A binder at this site on a DUF1963 domain-containing protein from Bradyrhizobium had a mixed surface to cover: methionine, tryptophan and small aliphatic side chains lay among acidic and basic ones. The chemical problem was to bury the greasy parts without stranding a charge away from water. The binder was a nanobody, numbered here sequentially along its chain rather than by an antibody scheme. All structures and outcomes below were computed, so they are plausible predictions that no experiment has checked.

Target: MTPLMERLLERLQTGWRPKADEIDMRFPQRAMARWEFWPSRHASRPHMLIAGWPVDDDGAWPQFTEQVLWIDEDLEWALCEDGFWWL

Starting nanobody: QVQLVETGGGLVQPGGSLKLSCAASGSISSFRLMGWYRQAPGKQRELVATMYSSGSTYSEDSVKGRFTISRDNAKNTVYLQMNSLKPEDTAVYYCNALSKERPLRSYWGQGTQVTVSS

The two are predicted to dock like this:
Amino acid sequence: MTPLMERLLERLQTGWRPKADEIDMRFPQRAMARWEFWPSRHASRPHMLIAGWPVDDDGAWPQFTEQVLWIDEDLEWALCEDGFWWL
Amino acid sequence: QVQLVETGGGLVQPGGSLKLSCAASGSISSFRLMGWYRQAPGKQRELVATMYSSGSTYSEDSVKGRFTISRDNAKNTVYLQMNSLKPEDTAVYYCNALSKERPLRSYWGQGTQVTVSS
Repeated sequence: MTPLMERLLERLQTGWRPKADEIDMRFPQRAMARWEFWPSRHASRPHMLIAGWPVDDDGAWPQFTEQVLWIDEDLEWALCEDGFWWL
Repeated sequence: QVQLVETGGGLVQPGGSLKLSCAASGSISSFRLMGWYRQAPGKQRELVATMYSSGSTYSEDSVKGRFTISRDNAKNTVYLQMNSLKPEDTAVYYCNALSKERPLRSYWGQGTQVTVSS
């Protein structure tokens, strides 16, 4: 987890909730055109993923994020172990 | 379908200025983000500056203070004012927009060349 991600998580844990224009643009700007939550039932570490199609991706199969660390209450973005995603 | 068209690139000497324009075929108020990326030969494309729908802006550290992003909603156009240009700013500059409405869509222009050289 990068220092930028740690800083965001720390602020969220204080009860702060960002508006879209308060998201630090130093995150790689990725977005899912279509997506759904995907429970991963790993034997030792169950967790939630996001499955979907990133914008600019014409692939036949959805891609999967790493573990979801935080989800925006309005579902406009998510922070996953692989970084930030607009939803 | 939205189209983005960049203009304003060209050849300029170090220390010079250019203003890029990105005209959209639809209303730019429908975008969550609109901004500029650049790609130099042999390098990955990098974010330069972007503007949120609110009007708030972001610029990369390497261009902060030298480049300014702005918009004209009536003309559905976003601008990049580039001052104090350096040879390392030489690249193809691309306009990009991300929609607000789902499914999210990303739109790219064709790019405009900026060359900073003595």

Each variant was compared with the parent, meaning the best design up to that point. Mutated positions always belong to the nanobody.

## Variant 1: positions 52 and 102

This variant had lysine in place of Tyr52 and tyrosine in place of Arg102. Tyr52, in CDR2, had packed against the target's Ala20, Asp21 and Met25 and hydrogen-bonded to its Ile23 backbone, while Arg102, in CDR3, bonded to its Leu75 backbone. The pair was far inferior by the score, with no reliable binding mode. Losing the ring was a plausible cause, though neither mutation was tested alone.

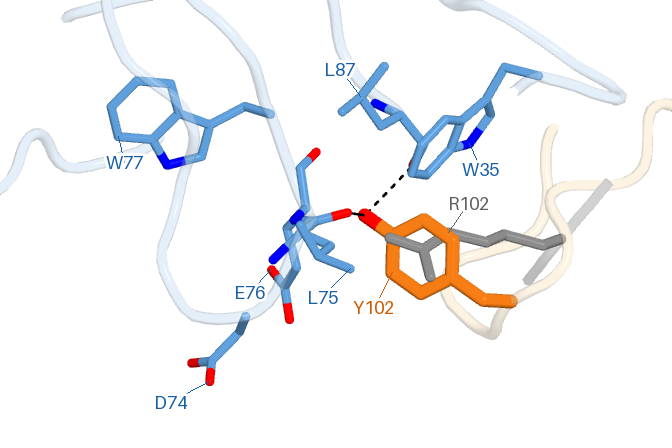
Tyrosine in place of Arg102 near the target's Leu75, Glu76 and Leu87, with the old side chain gray, the new one orange and target residues blue. In every panel, a dashed line is a polar contact in that particular model; only those that persist from model to model count as bonds in the text.

## Variant 2: positions 50 and 106

Isoleucine went in place of Thr50, which lay against the target's Met25, and alanine in place of Ser106, which lay against its Val55. Together they were predicted to destabilize the complex severely, and no convincing pose emerged. Each removed a hydroxyl, and isoleucine also added bulk; either change could have mattered.

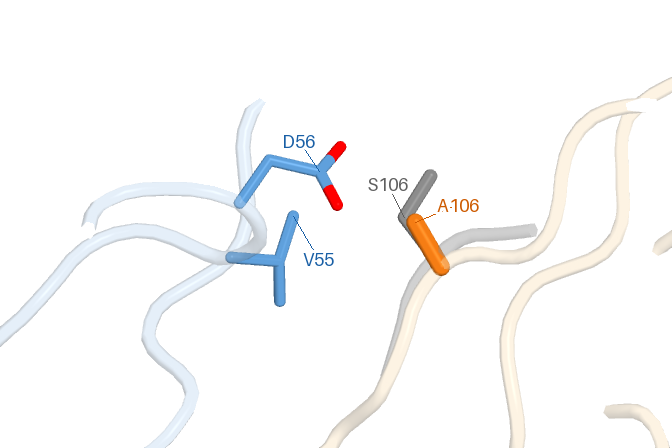
Alanine in place of Ser106, beside the target's Val55 and Asp56.

## Variant 3: position 33

Arginine was put in place of Leu33, a CDR1 residue resting on the target's Trp86. It was predicted to be harmful. Arg33 only grazed the target's Gln29 and Trp86, and packing was lost from Thr50, Tyr58 and Leu98 to the target's Met25, Arg26 and Trp86, respectively. A long, charged side chain probably disturbed this largely nonpolar patch.

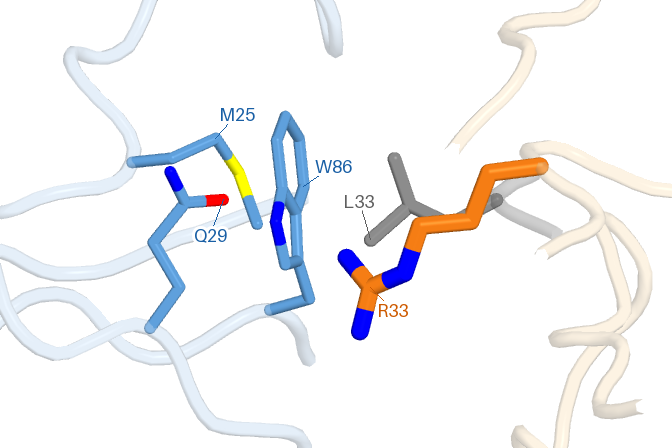
Arginine in place of Leu33, with the target's Met25, Gln29 and Trp86.

## Variant 4: positions 104 and 106

Here aspartate stood in place of Leu104, which had packed on the target's Trp86 and Leu87, and asparagine in place of Ser106, next to its Val55. The score rated the variant far inferior, and its placement was uncertain. Burying a carboxylate on hydrophobic residues is costly, which may explain it, although Asn106 could have contributed.

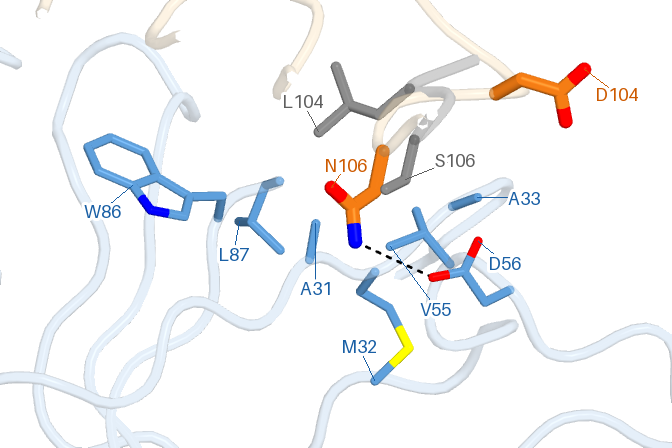
Aspartate in place of Leu104 and asparagine in place of Ser106, near the target's Val55, Asp56, Trp86 and Leu87.

## Variant 5: position 99

The only mutation was threonine in place of Ser99, a CDR3 residue without a persistent target contact. It was predicted to stabilize the complex, and this variant became the parent. Thr99 made no lasting contact either, but Leu104 gained packing on the target's Met32 while Tyr58 lost its Arg26 contact. The β-branched side chain may have steadied the loop, an effect the contacts could not establish.

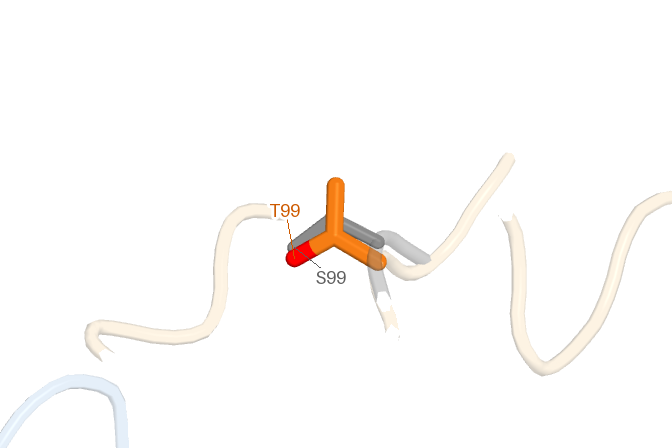
Threonine in place of Ser99, with no target residue near enough to draw.

## Variant 6: positions 102 and 105

Proline was introduced in place of Arg102, now lying on the target's Leu87, and lysine in place of Arg105, which brushed its Val55. The result was superior by the score, and both were carried forward. Pro102 had no steady contact, and Lys105 still only brushed Val55.

Elsewhere, Tyr52, Ser54 and Tyr58 gained packing on the target's Trp86, Asp21 and Arg26, respectively. Leu33 and Leu47 left the target's Met25, and Tyr52 left its Ala20. Proline might have stiffened CDR3 and reseated the binder, but the credit belonged to the pair.

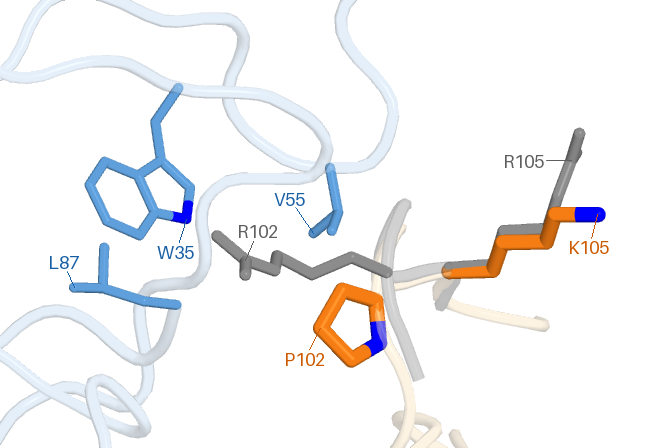
Proline in place of Arg102 and lysine in place of Arg105, with the target's Trp35, Val55 and Leu87.

## Variant 7: positions 54 and 103

Next came threonine in place of Ser54, a hydrogen-bond partner of the target's Asp21, and serine in place of Pro103, which skimmed its Ala33 and Arg34. The combination was predicted to be very harmful and yielded no dependable pose. An added methyl could have crowded Asp21, or removing proline could have loosened CDR3.

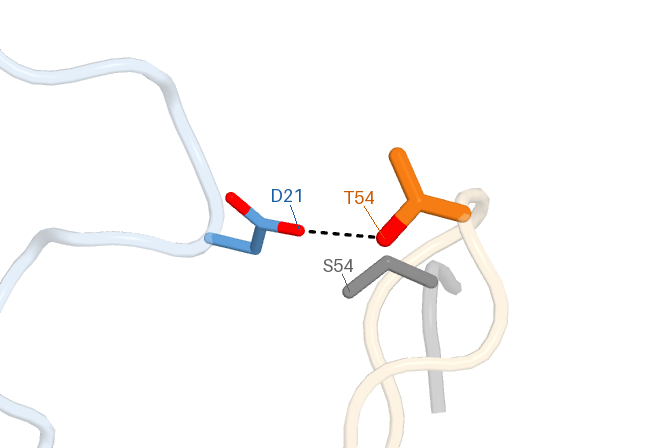
Threonine in place of Ser54, beside the target's Asp21.

## Variant 8: positions 102 and 105

Arginine returned in place of Pro102, which had no steady partner, with glutamate in place of Lys105, at the edge of the target's Val55. This was inferior by the score. Glu105 stayed peripheral, and Arg102 bonded to the target's Leu75 backbone again. Several shifts from variant 6 reversed, including Tyr52's packing on the target's Trp86, and Arg32 lost its salt bridge to the target's Glu76. The regained hydrogen bond apparently did not make up for these losses.

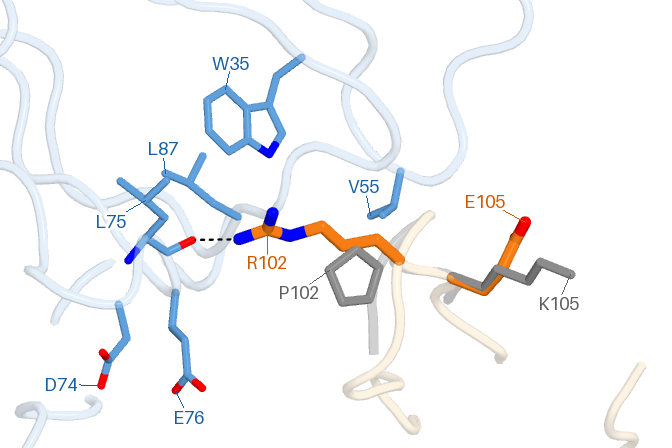
Arginine in place of Pro102 and glutamate in place of Lys105, near the target's Val55, Leu75 and Glu76.

## Variant 9: positions 33 and 105

This variant combined arginine in place of Leu33, now packed on the target's Gln29, with glutamate in place of Lys105, loosely touching its Val55. The complex was predicted to be strongly destabilized, without a trustworthy pose. Arg33 had already been unfavorable alone, and Glu105 may have added to the cost.

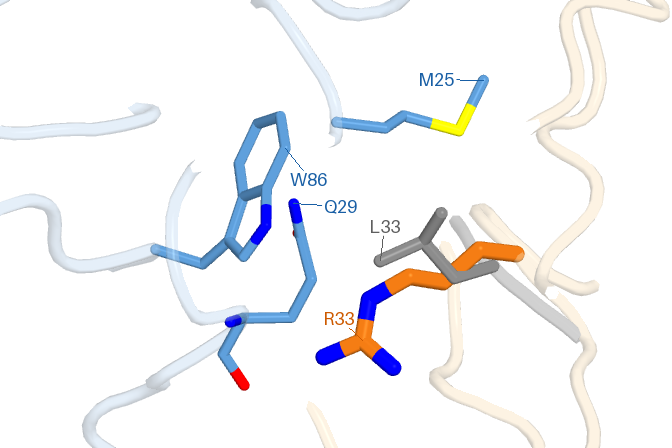
Arginine in place of Leu33, overlaid on the parent's pose with the target's Met25, Gln29 and Trp86.

## Variant 10: positions 58 and 104

Arginine went in place of Tyr58, which covered the target's Met25 and Arg26, and glutamate in place of Leu104. That leucine had packed on the target's Trp86 and Leu87 and shared a backbone hydrogen bond with its Ala33. By the score this was far inferior, and the binder found no clear position. Both mutations put charge on packing surfaces, and Arg58 might also have repelled the target's Arg26.

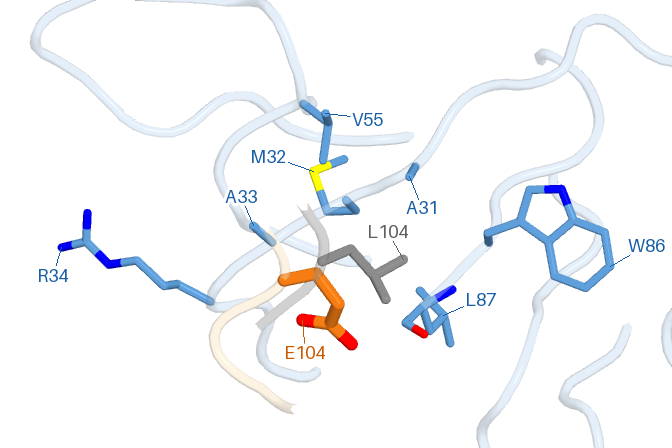
Glutamate in place of Leu104, with the target's Ala33, Trp86 and Leu87.

## Variant 11: positions 33 and 105

The mutations were glutamine in place of Leu33, against the target's Gln29, and tyrosine in place of Lys105, marginally touching its Val55. They were predicted to be highly harmful, leaving the docking unresolved. Even neutral polarity may have been unwelcome at 33, though the new ring could also have been responsible.

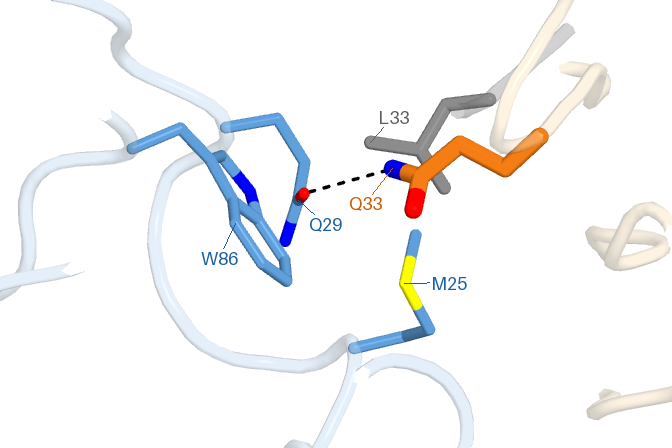
Glutamine in place of Leu33, near the target's Met25, Gln29 and Trp86.

## Variant 12: positions 50 and 52

Tryptophan was tried in place of Thr50, on the target's Met25, with leucine in place of Tyr52, which touched its Asp21, Met25 and Trp86 and bonded to its Ile23 backbone. A large destabilization was predicted, and no credible pose remained. Leucine lacked tyrosine's hydroxyl and flat face, and tryptophan was probably too large.

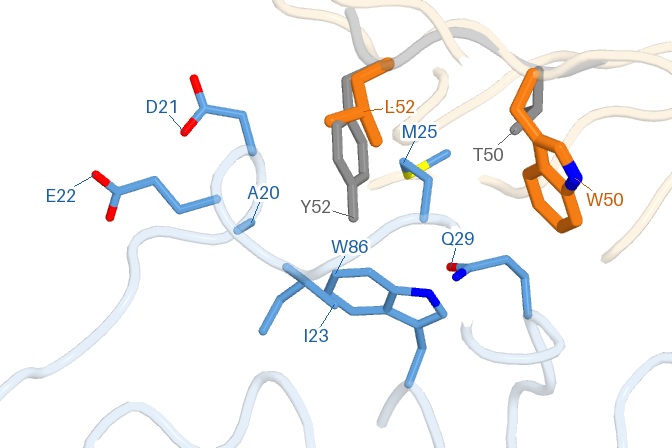
Tryptophan in place of Thr50 and leucine in place of Tyr52, with the target's Asp21, Ile23, Met25 and Trp86.

## Variant 13: position 33

Lysine alone stood in place of Leu33, the neighbor of the target's Gln29. It proved far inferior by the score and gave no settled binding mode. As with arginine, the likely problem was a charge where nonpolar packing had been.

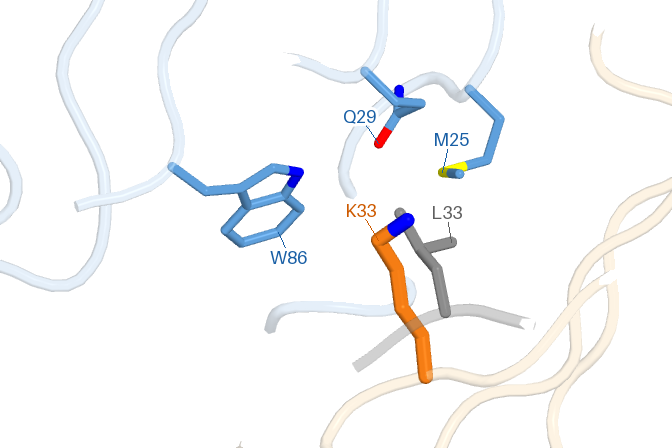
Lysine in place of Leu33, beside the target's Met25, Gln29 and Trp86.

## Variant 14: positions 104 and 105

Proline went in place of Leu104, the partner of the target's Ala33, Trp86 and Leu87, and arginine in place of Lys105, which grazed its Val55. The prediction was that this destabilized the complex. Pro104 packed on the target's Ala31, Met32, Val55 and Leu87, Pro103 settled on its Ala33, and Arg105 stayed marginal. However, position 104 lost both Trp86 and the backbone hydrogen bond, a plausible cost of a short ring with no amide hydrogen.

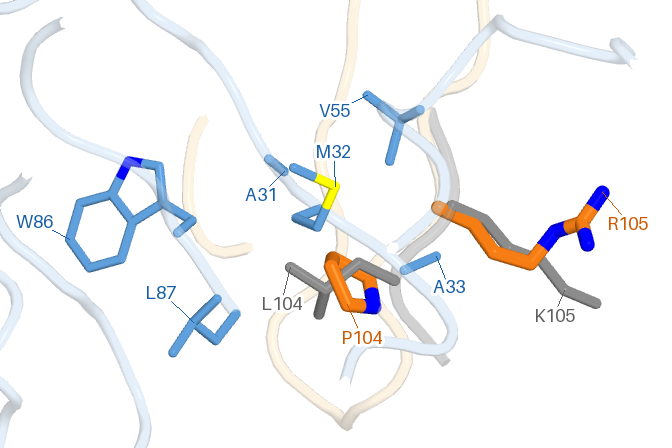
Proline in place of Leu104 and arginine in place of Lys105, near the target's Ala33, Val55, Trp86 and Leu87.

## Variant 15: position 58

This variant carried leucine in place of Tyr58, whose ring lay over the target's Met25 and Arg26. That one mutation was predicted to be very harmful, with no well-defined pose. Hydrophobicity alone seemed insufficient, perhaps because an aromatic face suits methionine sulfur and arginine's flat cation better.

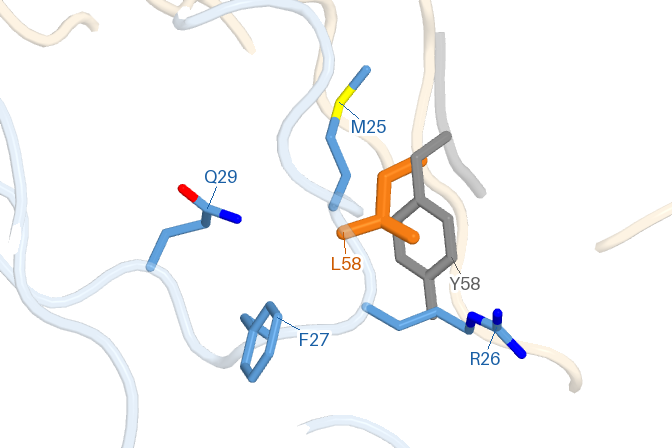
Leucine in place of Tyr58, overlaid on the parent's pose with the target's Met25 and Arg26.

## Variant 16: positions 33 and 50

Isoleucine was put in place of Leu33, on the target's Gln29, and serine in place of Thr50, on its Met25. The pair was predicted to be helpful and became the new parent. Ile33 packed on both Met25 and Gln29, Ser50 only brushed Met25, and Ser106 lost a hydrogen bond to the target's Asp56. The smaller serine may have made room for isoleucine, but their contributions were not separated.

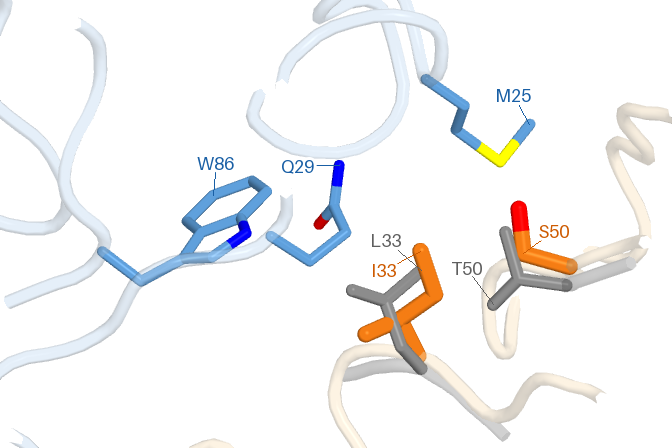
Isoleucine in place of Leu33 and serine in place of Thr50, with the target's Met25, Gln29 and Trp86.

## Variant 17: positions 50 and 104

Asparagine stood in place of Ser50, lightly touching the target's Met25, and isoleucine in place of Leu104, held against its Ala33, Trp86 and Leu87. The score placed this far below the parent. Asn50 skimmed the target's Met25 and Gln29, Ile104 packed on its Ala31, Trp86 and Leu87, and Ser106 regained its bond to Asp56. The backbone bond to the target's Ala33 disappeared, as did Leu98's packing on Trp86. β-branching may have displaced CDR3, or asparagine may have fitted poorly.

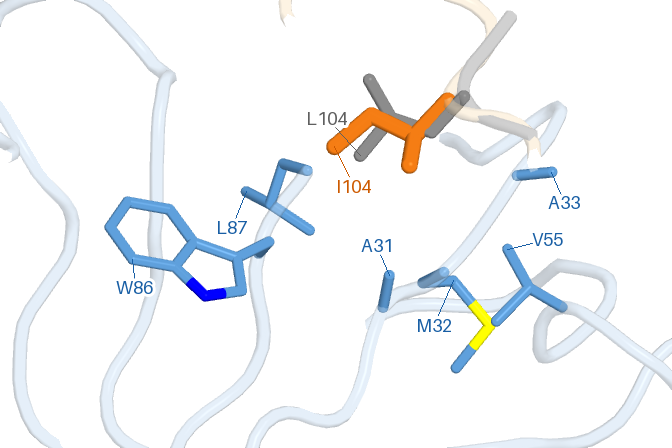
Isoleucine in place of Leu104, among the target's Ala31, Ala33, Trp86 and Leu87.

## Variant 18: position 56

Lysine was tested in place of Ser56, which made slight contact with the target's Asp21 and Met25. It was predicted to be harmful. Lys56 grazed those residues and the target's Glu22 but formed no salt bridge, so nearby acids apparently offered little. The contacts did not otherwise explain the decline.

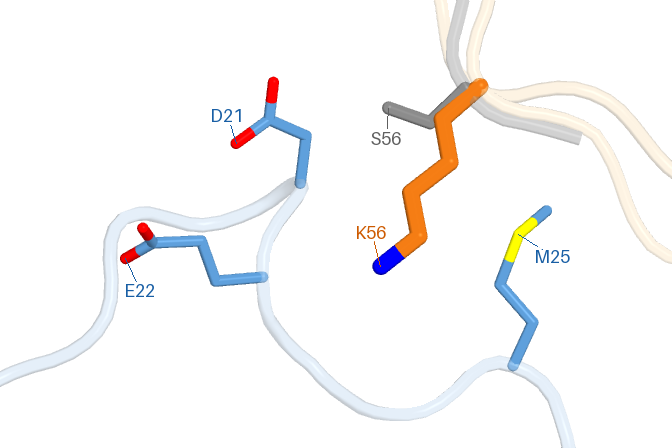
Lysine in place of Ser56, near the target's Asp21, Glu22 and Met25.

## Variant 19: position 104

Arginine went in place of Leu104, which packed on the target's Trp86 and Leu87 and bonded to its Ala33 backbone. This was inferior by the score. Arg104 packed on the target's Ala31, Met32 and Leu87, hydrogen-bonded to its Glu76 and Leu87 backbones, and formed a salt bridge with Glu76. These gains probably failed to repay the lost Trp86 packing and Ala33 bond.

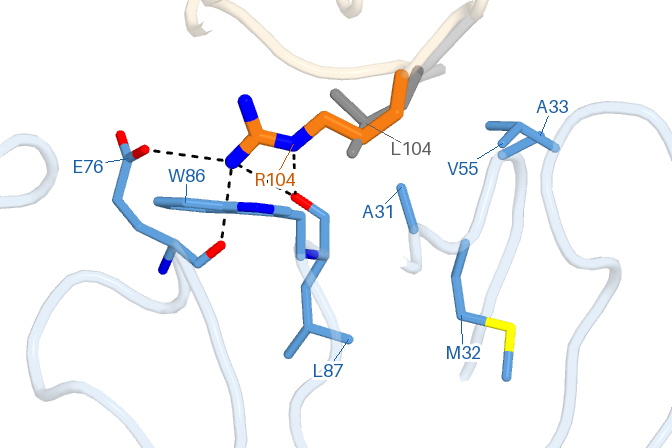
Arginine in place of Leu104, with the target's Ala33, Glu76, Trp86 and Leu87.

## What this target wanted

The best design was variant 16, which carried Ile33, Ser50, Thr99, Pro102 and Lys105. It was far superior to the start by the score, with a confidently predicted interface.

Final nanobody: QVQLVETGGGLVQPGGSLKLSCAASGSISSFRIMGWYRQAPGKQRELVASMYSSGSTYSEDSVKGRFTISRDNAKNTVYLQMNSLKPEDTAVYYCNALTKEPPLKSYWGQGTQVTVSS

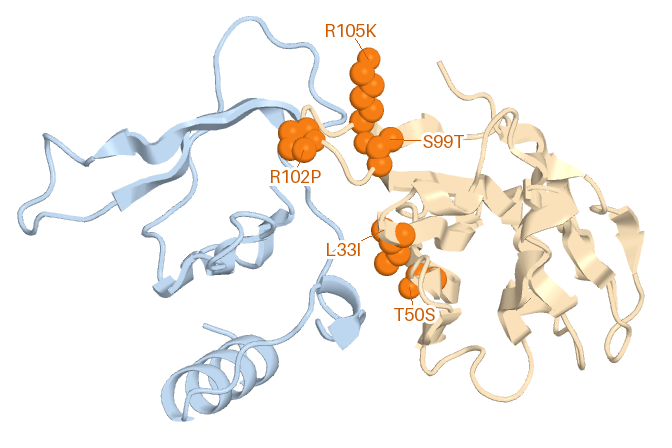
The final complex, with the target pale blue, the binder pale orange and side chains that differ from the start as orange spheres.

The predictions favored close packing around the target's Met25 and Trp86. On the binder, that meant tyrosines at 52 and 58, a branched hydrophobe at 33 paired with a small residue at 50, and leucines at 98 and 104, the latter keeping its backbone bond to the target's Ala33. Binder Arg32 paired with the target's Glu76, Ser54 with its Asp21, and Ser106 lay against its Val55, although none was tested alone. Thr99, and Pro102 together with Lys105, seemed to help indirectly.

The predictions disfavored charge at 33, leucine at 58 and lysine at 56. Variants that enlarged residue 50 or replaced Tyr52 also fared badly, always alongside another mutation. Every variant that replaced Leu104 was inferior, even when it gained a salt bridge.